The target was nucleoside 2-deoxyribosyltransferase from leotiomyceta.

Target sequence: MLRVAAISNAQRIRARAFSFSSMAQQRSQVIHAPSEEAPRGVRSVFLAGTTSRVDTTDWRETLSSLLSETTITIYNPYRPDWDSTWREDVDFAPYRQQVEWELDMQEKVDTIVVYFHPATQAPISLLELGLCARVPGKAIVCCPEGYWKRGNVQMVCQRYGVEMVESIEGLRDAIVKRMPADA

Starting minibinder sequence: YSFLDDPDLTDEEKLEEFEDMMFMFAIEAARALLESGGKNNKELKAAIFAEAARMEKDYDDFKEKVKQKQ

Modelled complex:
Amino acid sequence: MLRVAAISNAQRIRARAFSFSSMAQQRSQVIHAPSEEAPRGVRSVFLAGTTSRVDTTDWRETLSSLLSETTITIYNPYRPDWDSTWREDVDFAPYRQQVEWELDMQEKVDTIVVYFHPATQAPISLLELGLCARVPGKAIVCCPEGYWKRGNVQMVCQRYGVEMVESIEGLRDAIVKRMPADA
Amino acid sequence: YSFLDDPDLTDEEKLEEFEDMMFMFAIEAARALLESGGKNNKELKAAIFAEAARMEKDYDDFKEKVKQKQ
């Protein structure tokens, strides 16, 4: 009560400066599983794919940082509260809820990024590509050299006109091209 | 996974069989889901994804056991 009634001009100026600084840090929205938060971006992307334990940097974090000044909604299936002891079975409710969330958001988004980490076999990412490759314009695939089925991924993408890129920076560029020019 | 119990296979051959099985599962599962044409097959999709995740975990566990022997 007293602070509201006694705000000085200097306090008002400092509050405005702080507000501008907060707004300038990130324009993108990152939604982690299992959040039901409404998307606010002009476009949306889902980050499918795998990450190796041996990576020094998480590719999802790297791509999200590269997109931070865009007005995109990014769906990231990583859960900070994921319990590594959870059974990965459909009859285990937390796991089923995660997979259902991932499938729901993949249907809703404008773009699915499928990253094939070369240190993994990634059967789930192969399955995800198989489900979306025939939907025109839906997927962007990054399949770096060294992935064990890279040739198969390349042939699928060529057959169905799926955009392939060779790097995380290439993913950023492809996503930005898909955003409205006047957004 | 009957091939894991085959005494005629080396650990490397067992790894290759596991990898081939995971790849074939992913391809056939995607085909089956697309052929069902179903908007109402979310439970089937979730079950197939769970099986793929279970196979990858079992593969990673076996691969780690083989690595520790070296």
């Amino acid at each position: 009560m007293l602070r509201v009634a006694a705000i000085s001009n200097a306090q008002r100026i400092r509050a405005r400066a702080f507000s501008f600084s907060s707004m300038a840090q990130q324009r993108s929205q990152v939604i982690h599983a299992p959040s039901e938060e409404a998307p606010r971006g002009v476009r949306s992307v889902f980050l499918a794919g795998t990450t190796s334990r041996v990576d020094t940097t998480d590719w999802r974090e790297t791509l999200s940082s590269l997109l931070s000044e865009t007005t995109i909604t990014i769906y990231n299936p990583y859960r900070p509260d994921w319990d590594s002891t959870w059974r990965e079975d459909v009859d285990f409710a937390p796991y089923r809820q995660q997979v259902e969330w991932e499938l729901d958001m993949q249907e809703k988004v404008d773009t699915i990024v499928v990253y094939f980490h070369p240190a993994t076999q990634a059967p789930i990412s192969l399955l995800e590509l198989g489900l979306c490759a025939r939907v025109p314009g839906k997927a962007i695939v990054c399949c770096p050299e060294g992935y064990w089925k890279r040739g198969n991924v390349q042939m699928v993408c060529q057959r169905y006109g799926v955009e392939m890129v060779e790097s995380i920076e290439g993913l950023r560029d492809a996503i930005v091209k898909r955003m409205p020019a006047d957004a | 996974y009957s091939f894991l119990d085959d005494p005629d296979l080396t650990d490397e051959e067992k790894l290759e069989e596991f990898e081939d099985m995971m790849f074939m599962f992913a391809i056939e599962a995607a085909r089956a889901l697309l052929e069902s044409g179903g908007k109402n097959n979310k439970e089937l999709k979730a079950a197939i994804f769970a099986e793929a995740a279970r196979m990858e975990k079992d593969y990673d566990d076996f691969k780690e056991k083989v690595k520790q022997k070296q």

All structures and changes in binding were predicted computationally, and none was measured in the laboratory.

Following the binder mutations A46I+K57R, the target was predicted to be bound far better than by the starting design. In the binder's second helix, A46 had touched only target V99, whereas the branched isoleucine also reached V90 and E100. K57 had lacked a steady partner, but arginine formed a salt bridge with target E88. Either the added packing or the charge pair could have produced the gain. This variant became the parent, the best design so far and the basis for further mutation.

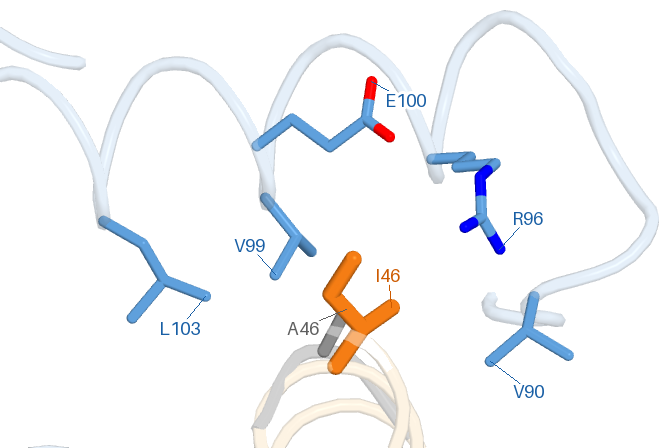
The A46I site with target V90, R96, V99, E100 and L103; the old side chain is gray, the new one orange and the target's residues blue. The close-ups each come from a single predicted structure, whose polar contacts are dashed; only those that persist from model to model count as bonds in the text.

Binding was assessed for the L33N+K45L variant, which was predicted to bind about as strongly as the parent. In the first helix, asparagine preserved the contact of L33 with target L131. In the second, leucine kept the contact of K45 with target L103 and added L131. A nonpolar side chain lost at one position may have offset one gained at the other. The parent was retained.

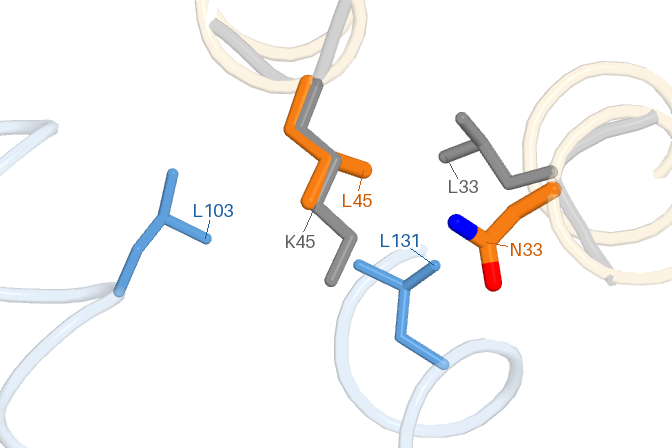
K45L and L33N with target L103 and L131.

Predicted affinity after A52L stood far above that of the parent. This second-helix alanine had only grazed target P123 and I124, while leucine rested against both and extended to L127. Filling space beside these nonpolar residues probably outweighed the contacts lost elsewhere, including that of binder I48 with target L127. The variant, now carrying A46I+A52L+K57R, became the parent.

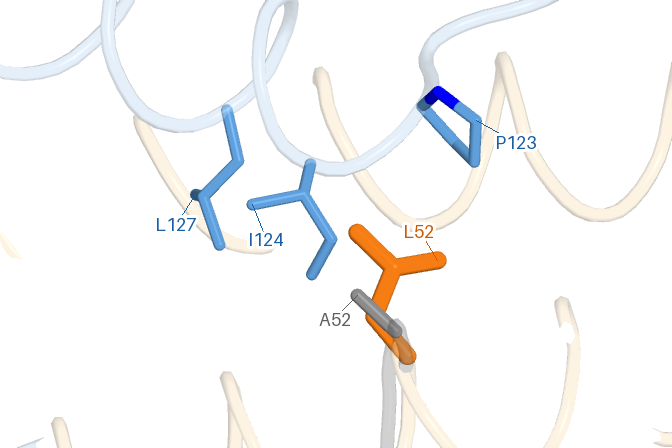
A52L with target P123, I124 and L127.

With D20E, the target was predicted to be bound about as well as by the parent. The first-helix aspartate had scarcely reached target W148, and the longer glutamate formed a salt bridge with K149. However, binder F23 lost contact with target L126, and the charge pair brought no net benefit. The mutation was not kept.

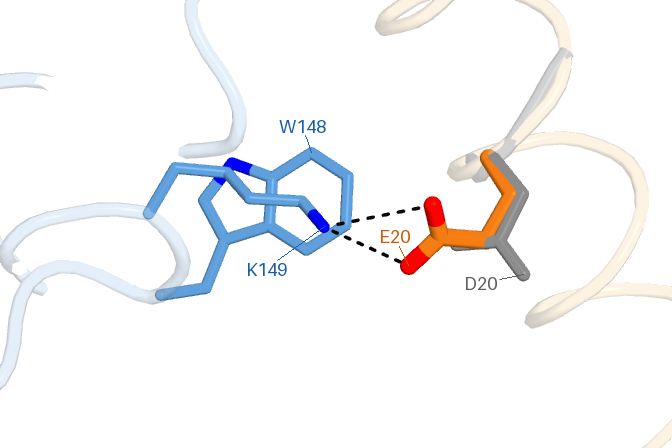
D20E with target W148 and K149.

The E19A variant was predicted to bind about as strongly as the parent, which remained in place. E19, in the first helix, had lain against target Q121 and W148, and alanine kept only the W148 contact. The glutamate side chain therefore seemed dispensable.

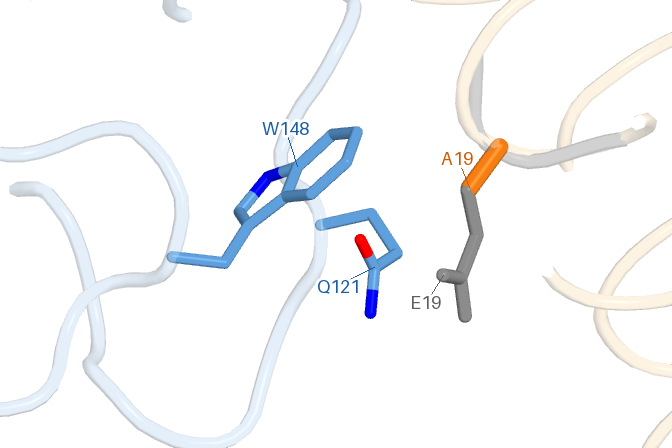
E19A with target Q121 and W148.

Computed affinity after L34M was roughly level with that of the parent. Leucine had rested against target R134, whereas the more flexible methionine lay against L131. One nonpolar contact apparently substituted for another, and leucine was retained.

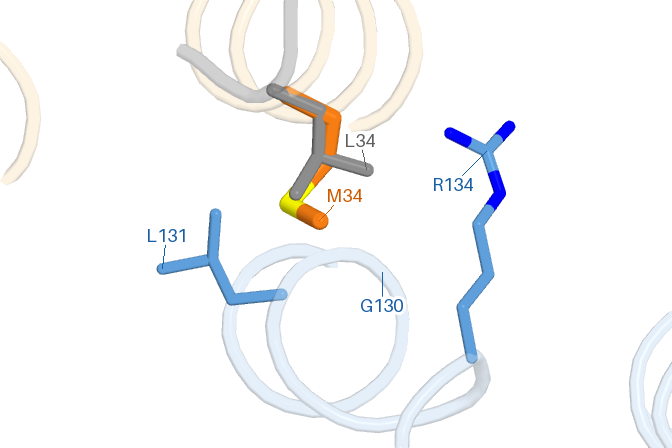
L34M with target G130, L131 and R134.

Following A26M+L34G, the target was predicted to be bound far worse than by the parent. Methionine added target L126 to the L127 contact of A26, but glycine gave up the contact of L34 with R134. Along the same helix, binder M22, F23 and A30 lost contact with target P123, N152 and G130, respectively. Methionine might have crowded the interface, or glycine might have loosened the helix; the pair did not distinguish these explanations and was discarded.

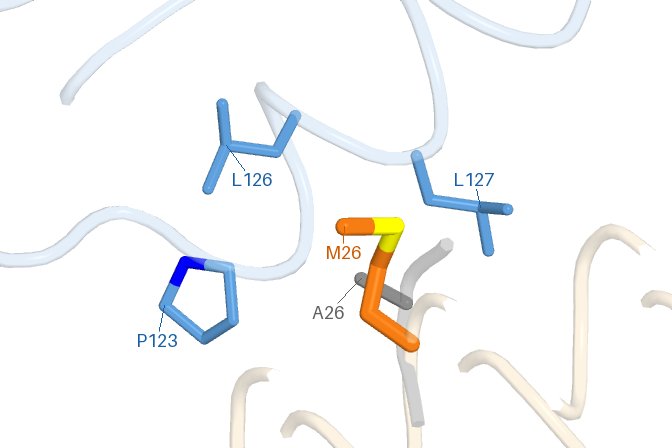
A26M with target P123, L126 and L127.

When the E19F variant was assessed, it was predicted to bind far less strongly than the parent. Phenylalanine touched target Q121 and W148, as glutamate had. Yet binder F23 lost its contact with W148, and binder Y59 its hydrogen bond to Q121. Since alanine had been tolerated here, the bulky ring probably interfered with its neighbours. E19 was kept.

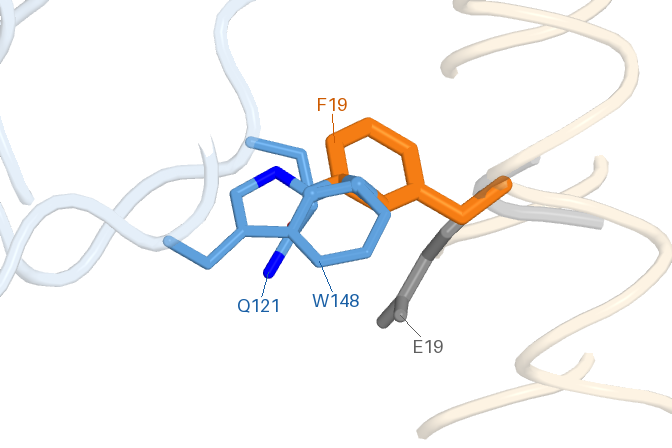
E19F with target Q121 and W148.

Modelled affinity after A50K fell far below that of the parent. Alanine, in the second helix, had sat against target Y95, and lysine also reached V90. However, binder A53 and R54 no longer packed against target E88, and R54 lost its salt bridge with D89. The long side chain seemed to disturb the fit against this target loop, and it was not adopted.

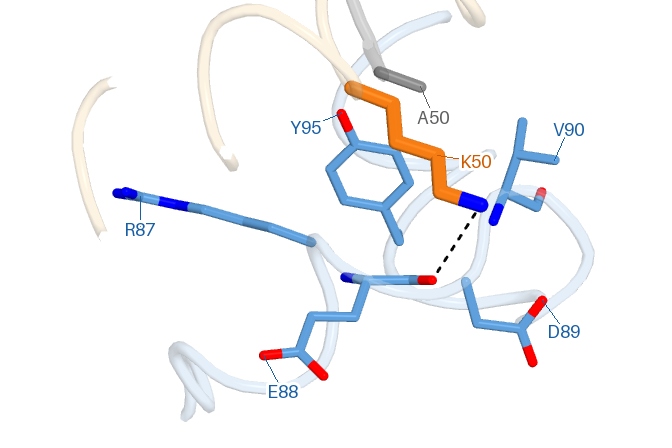
A50K with target E88, D89, V90 and Y95.

With I46R, the target was predicted to be bound far worse than by the parent. Arginine kept target V99 and E100 as partners, forming a salt bridge with the latter, but gave up V90. Binder E43 lost its salt bridge with target R96, and binder F49 its contact with V99. A charged group was apparently a poor replacement for compact nonpolar packing between the valines, so isoleucine stayed.

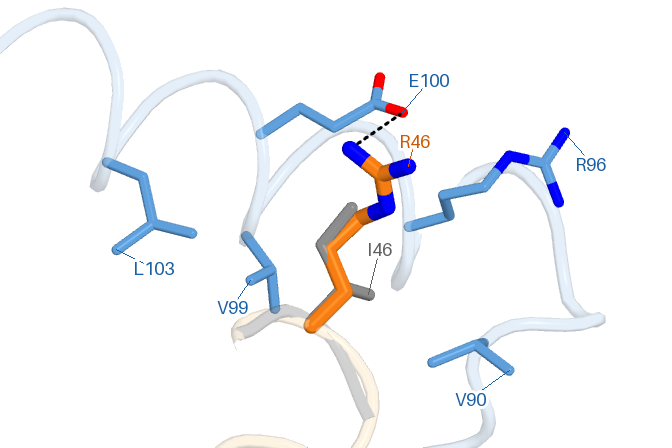
I46R with target V90, R96, V99 and E100.

The A30L+A50Y variant was predicted to bind far less strongly than the parent and was set aside. Leucine extended the contact of A30 with target G130 to L127 and L131. Tyrosine extended that of A50 with target Y95 to D89 and V90, and made a backbone hydrogen bond to Y95. Meanwhile, binder F23, A26 and I46 lost contact with target N152, L127 and V90, respectively. Either enlarged residue could have wedged the surfaces apart.

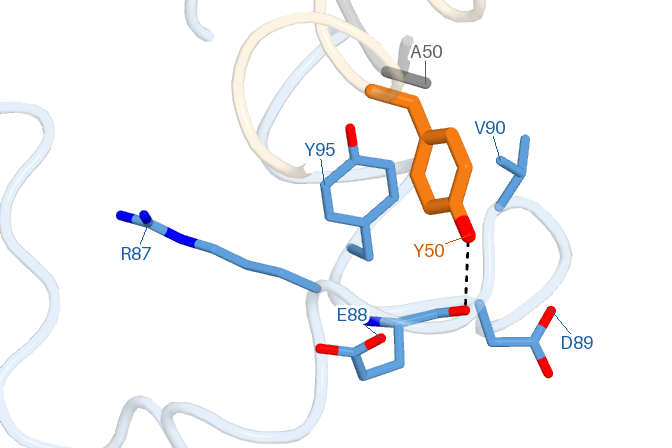
A50Y with target D89, V90 and Y95.

Predicted affinity after I46W stood far below that of the parent. Tryptophan kept target V90 and V99 but exchanged E100 for R96. The salt bridge from binder E43 to R96 disappeared, as did the hydrogen bond from binder R54 to the target E88 backbone. Together with I46R, this suggested that size mattered here as well as nonpolar character. Isoleucine was again retained.

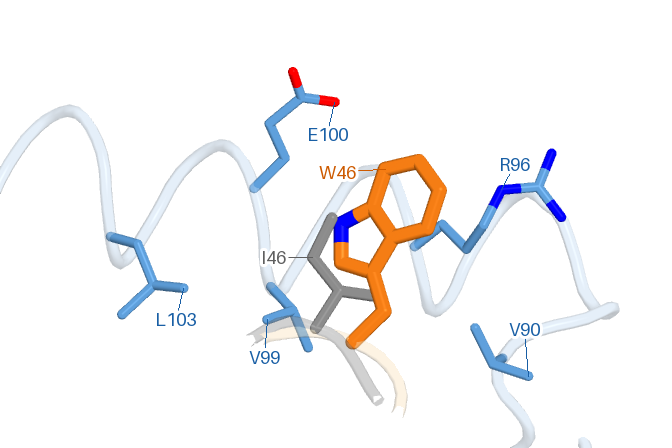
I46W with target V90, R96, V99 and E100.

Following F49I+E56P, the target was predicted to be bound far worse than by the parent, and the variant could not be placed on it reliably. In the parent, F49 had nestled among target V99, L103, I124, L127, E128 and L131, while E56 had touched P123. Isoleucine might have underfilled the ring's site, and proline, which lacks a backbone amide hydrogen, might have distorted the second helix. Neither effect was isolated, and both mutations were dropped.

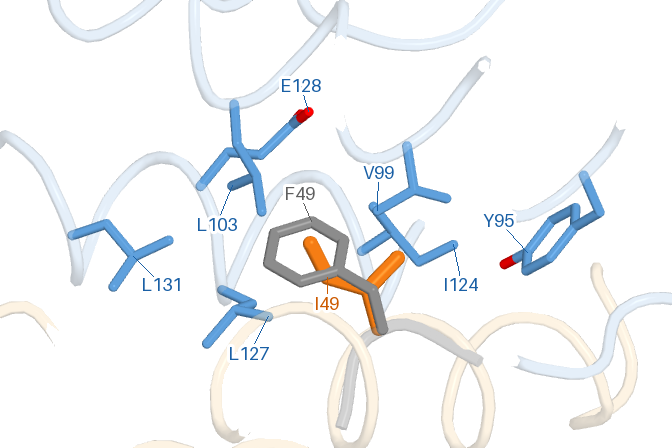
F49I with target V99, L103, I124, L127, E128 and L131.

Binding was assessed for the R54Y variant, which was predicted to bind far less strongly than the parent. Tyrosine preserved the arginine's packing against target E88 and its hydrogen bond to that residue's backbone. At target D89, however, packing and a neutral hydrogen bond replaced the salt bridge. The acidic loop probably favored a positive charge, and R54 was kept.

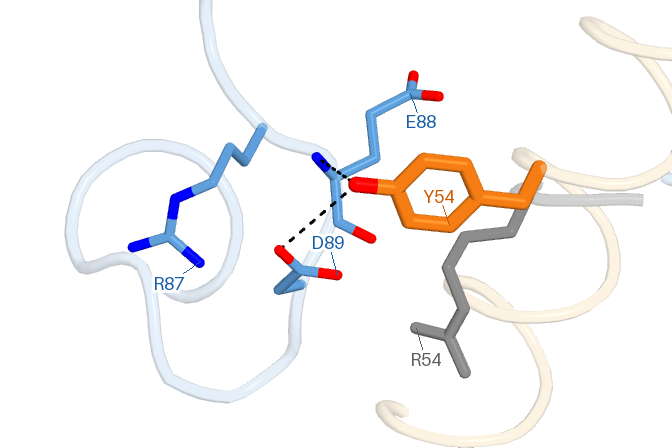
R54Y with target R87, E88 and D89.

Computed affinity after S36N+D58A was about level with that of the parent. Neither position 36 in the first helix nor 58 in the second held a steady contact with the target before or after mutation, which was consistent with the result. The parent was unchanged.

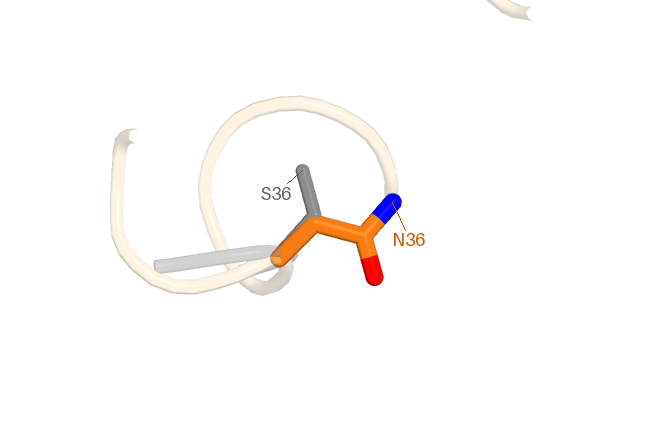
The S36N site, with no target residue near enough to be drawn.

With E19A+D20E, the target was predicted to be bound about as well as by the parent. As in the single variants, position 19 lost target Q121 but kept W148, position 20 gained a salt bridge with target K149, and binder F23 lost target L126. Combining these individually neutral mutations revealed no hidden benefit, and they were not carried forward.

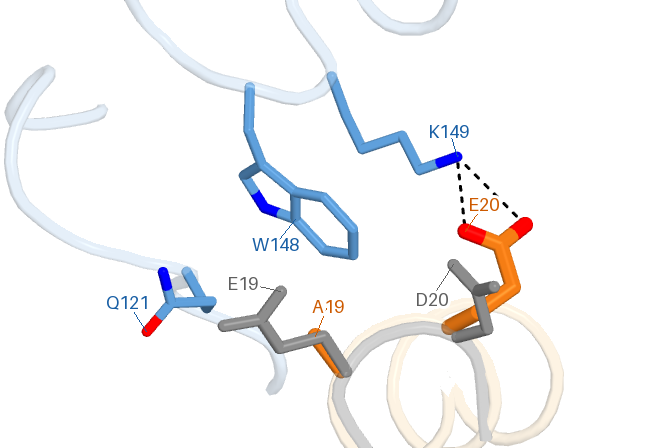
E19A and D20E with target Q121, W148 and K149.

The A50R variant was predicted to bind far less strongly than the parent and was not adopted. Arginine exchanged the alanine's contact with target Y95 for one with F92. Binder I46 lost target V90, binder A53 lost target E88, and binder R54 lost its hydrogen bond to the E88 backbone. Like lysine and tyrosine, arginine appeared too large to leave the surrounding contacts intact.

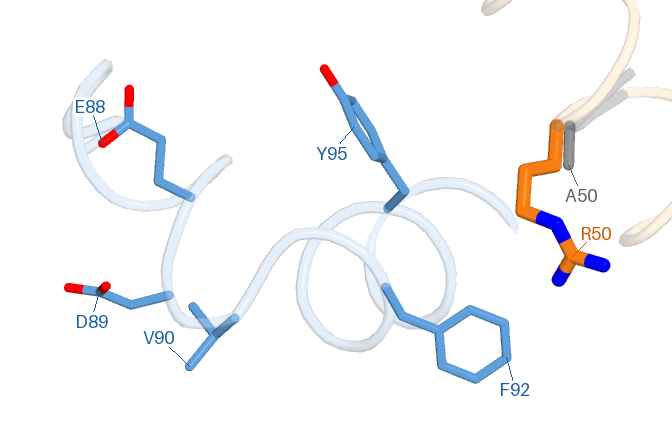
A50R with target E88, D89, V90, F92 and Y95.

The best design overall was A46I+A52L+K57R, which had a confidently modelled interface and was predicted to bind far better than the starting design.

Final sequence: YSFLDDPDLTDEEKLEEFEDMMFMFAIEAARALLESGGKNNKELKIAIFAELARMERDYDDFKEKVKQKQ

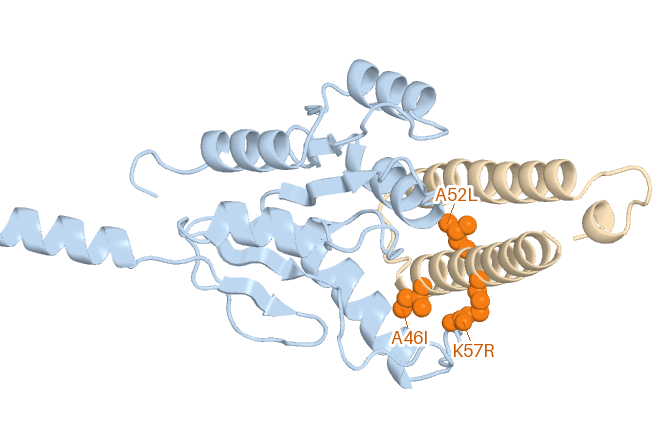
The final complex, with the target pale blue, the binder pale orange and the side chains that differ from the start shown as orange spheres.

The predictions favored a binder whose second helix presented closely fitted nonpolar side chains: isoleucine at 46 against target V90 and V99, phenylalanine at 49 among V99, L103, I124, L127 and L131, and leucine at 52 against P123, I124 and L127. Beside these, they favored a small residue at binder position 50 and arginines at 54 and 57, paired with target D89 and E88. Of the retained mutations, only A52L was shown to help on its own, and F49 was replaced only alongside another change.

In the binder's first helix, the favored design placed F23 against target L126, W148, K149 and N152, and kept alanines at 26 and 30 facing L127 and G130. Alanine at binder position 19, glutamate at 20 and methionine at 34 were tolerated without improvement. The predictions disfavored a phenylalanine ring at 19, arginine or tryptophan at 46, large residues at 50 and a neutral tyrosine at 54. Glycine at 34 and proline at 56 were suspect, although neither was tested alone. Added bulk was favored where it filled available space, and generally disfavored where it displaced a series of neighbouring contacts.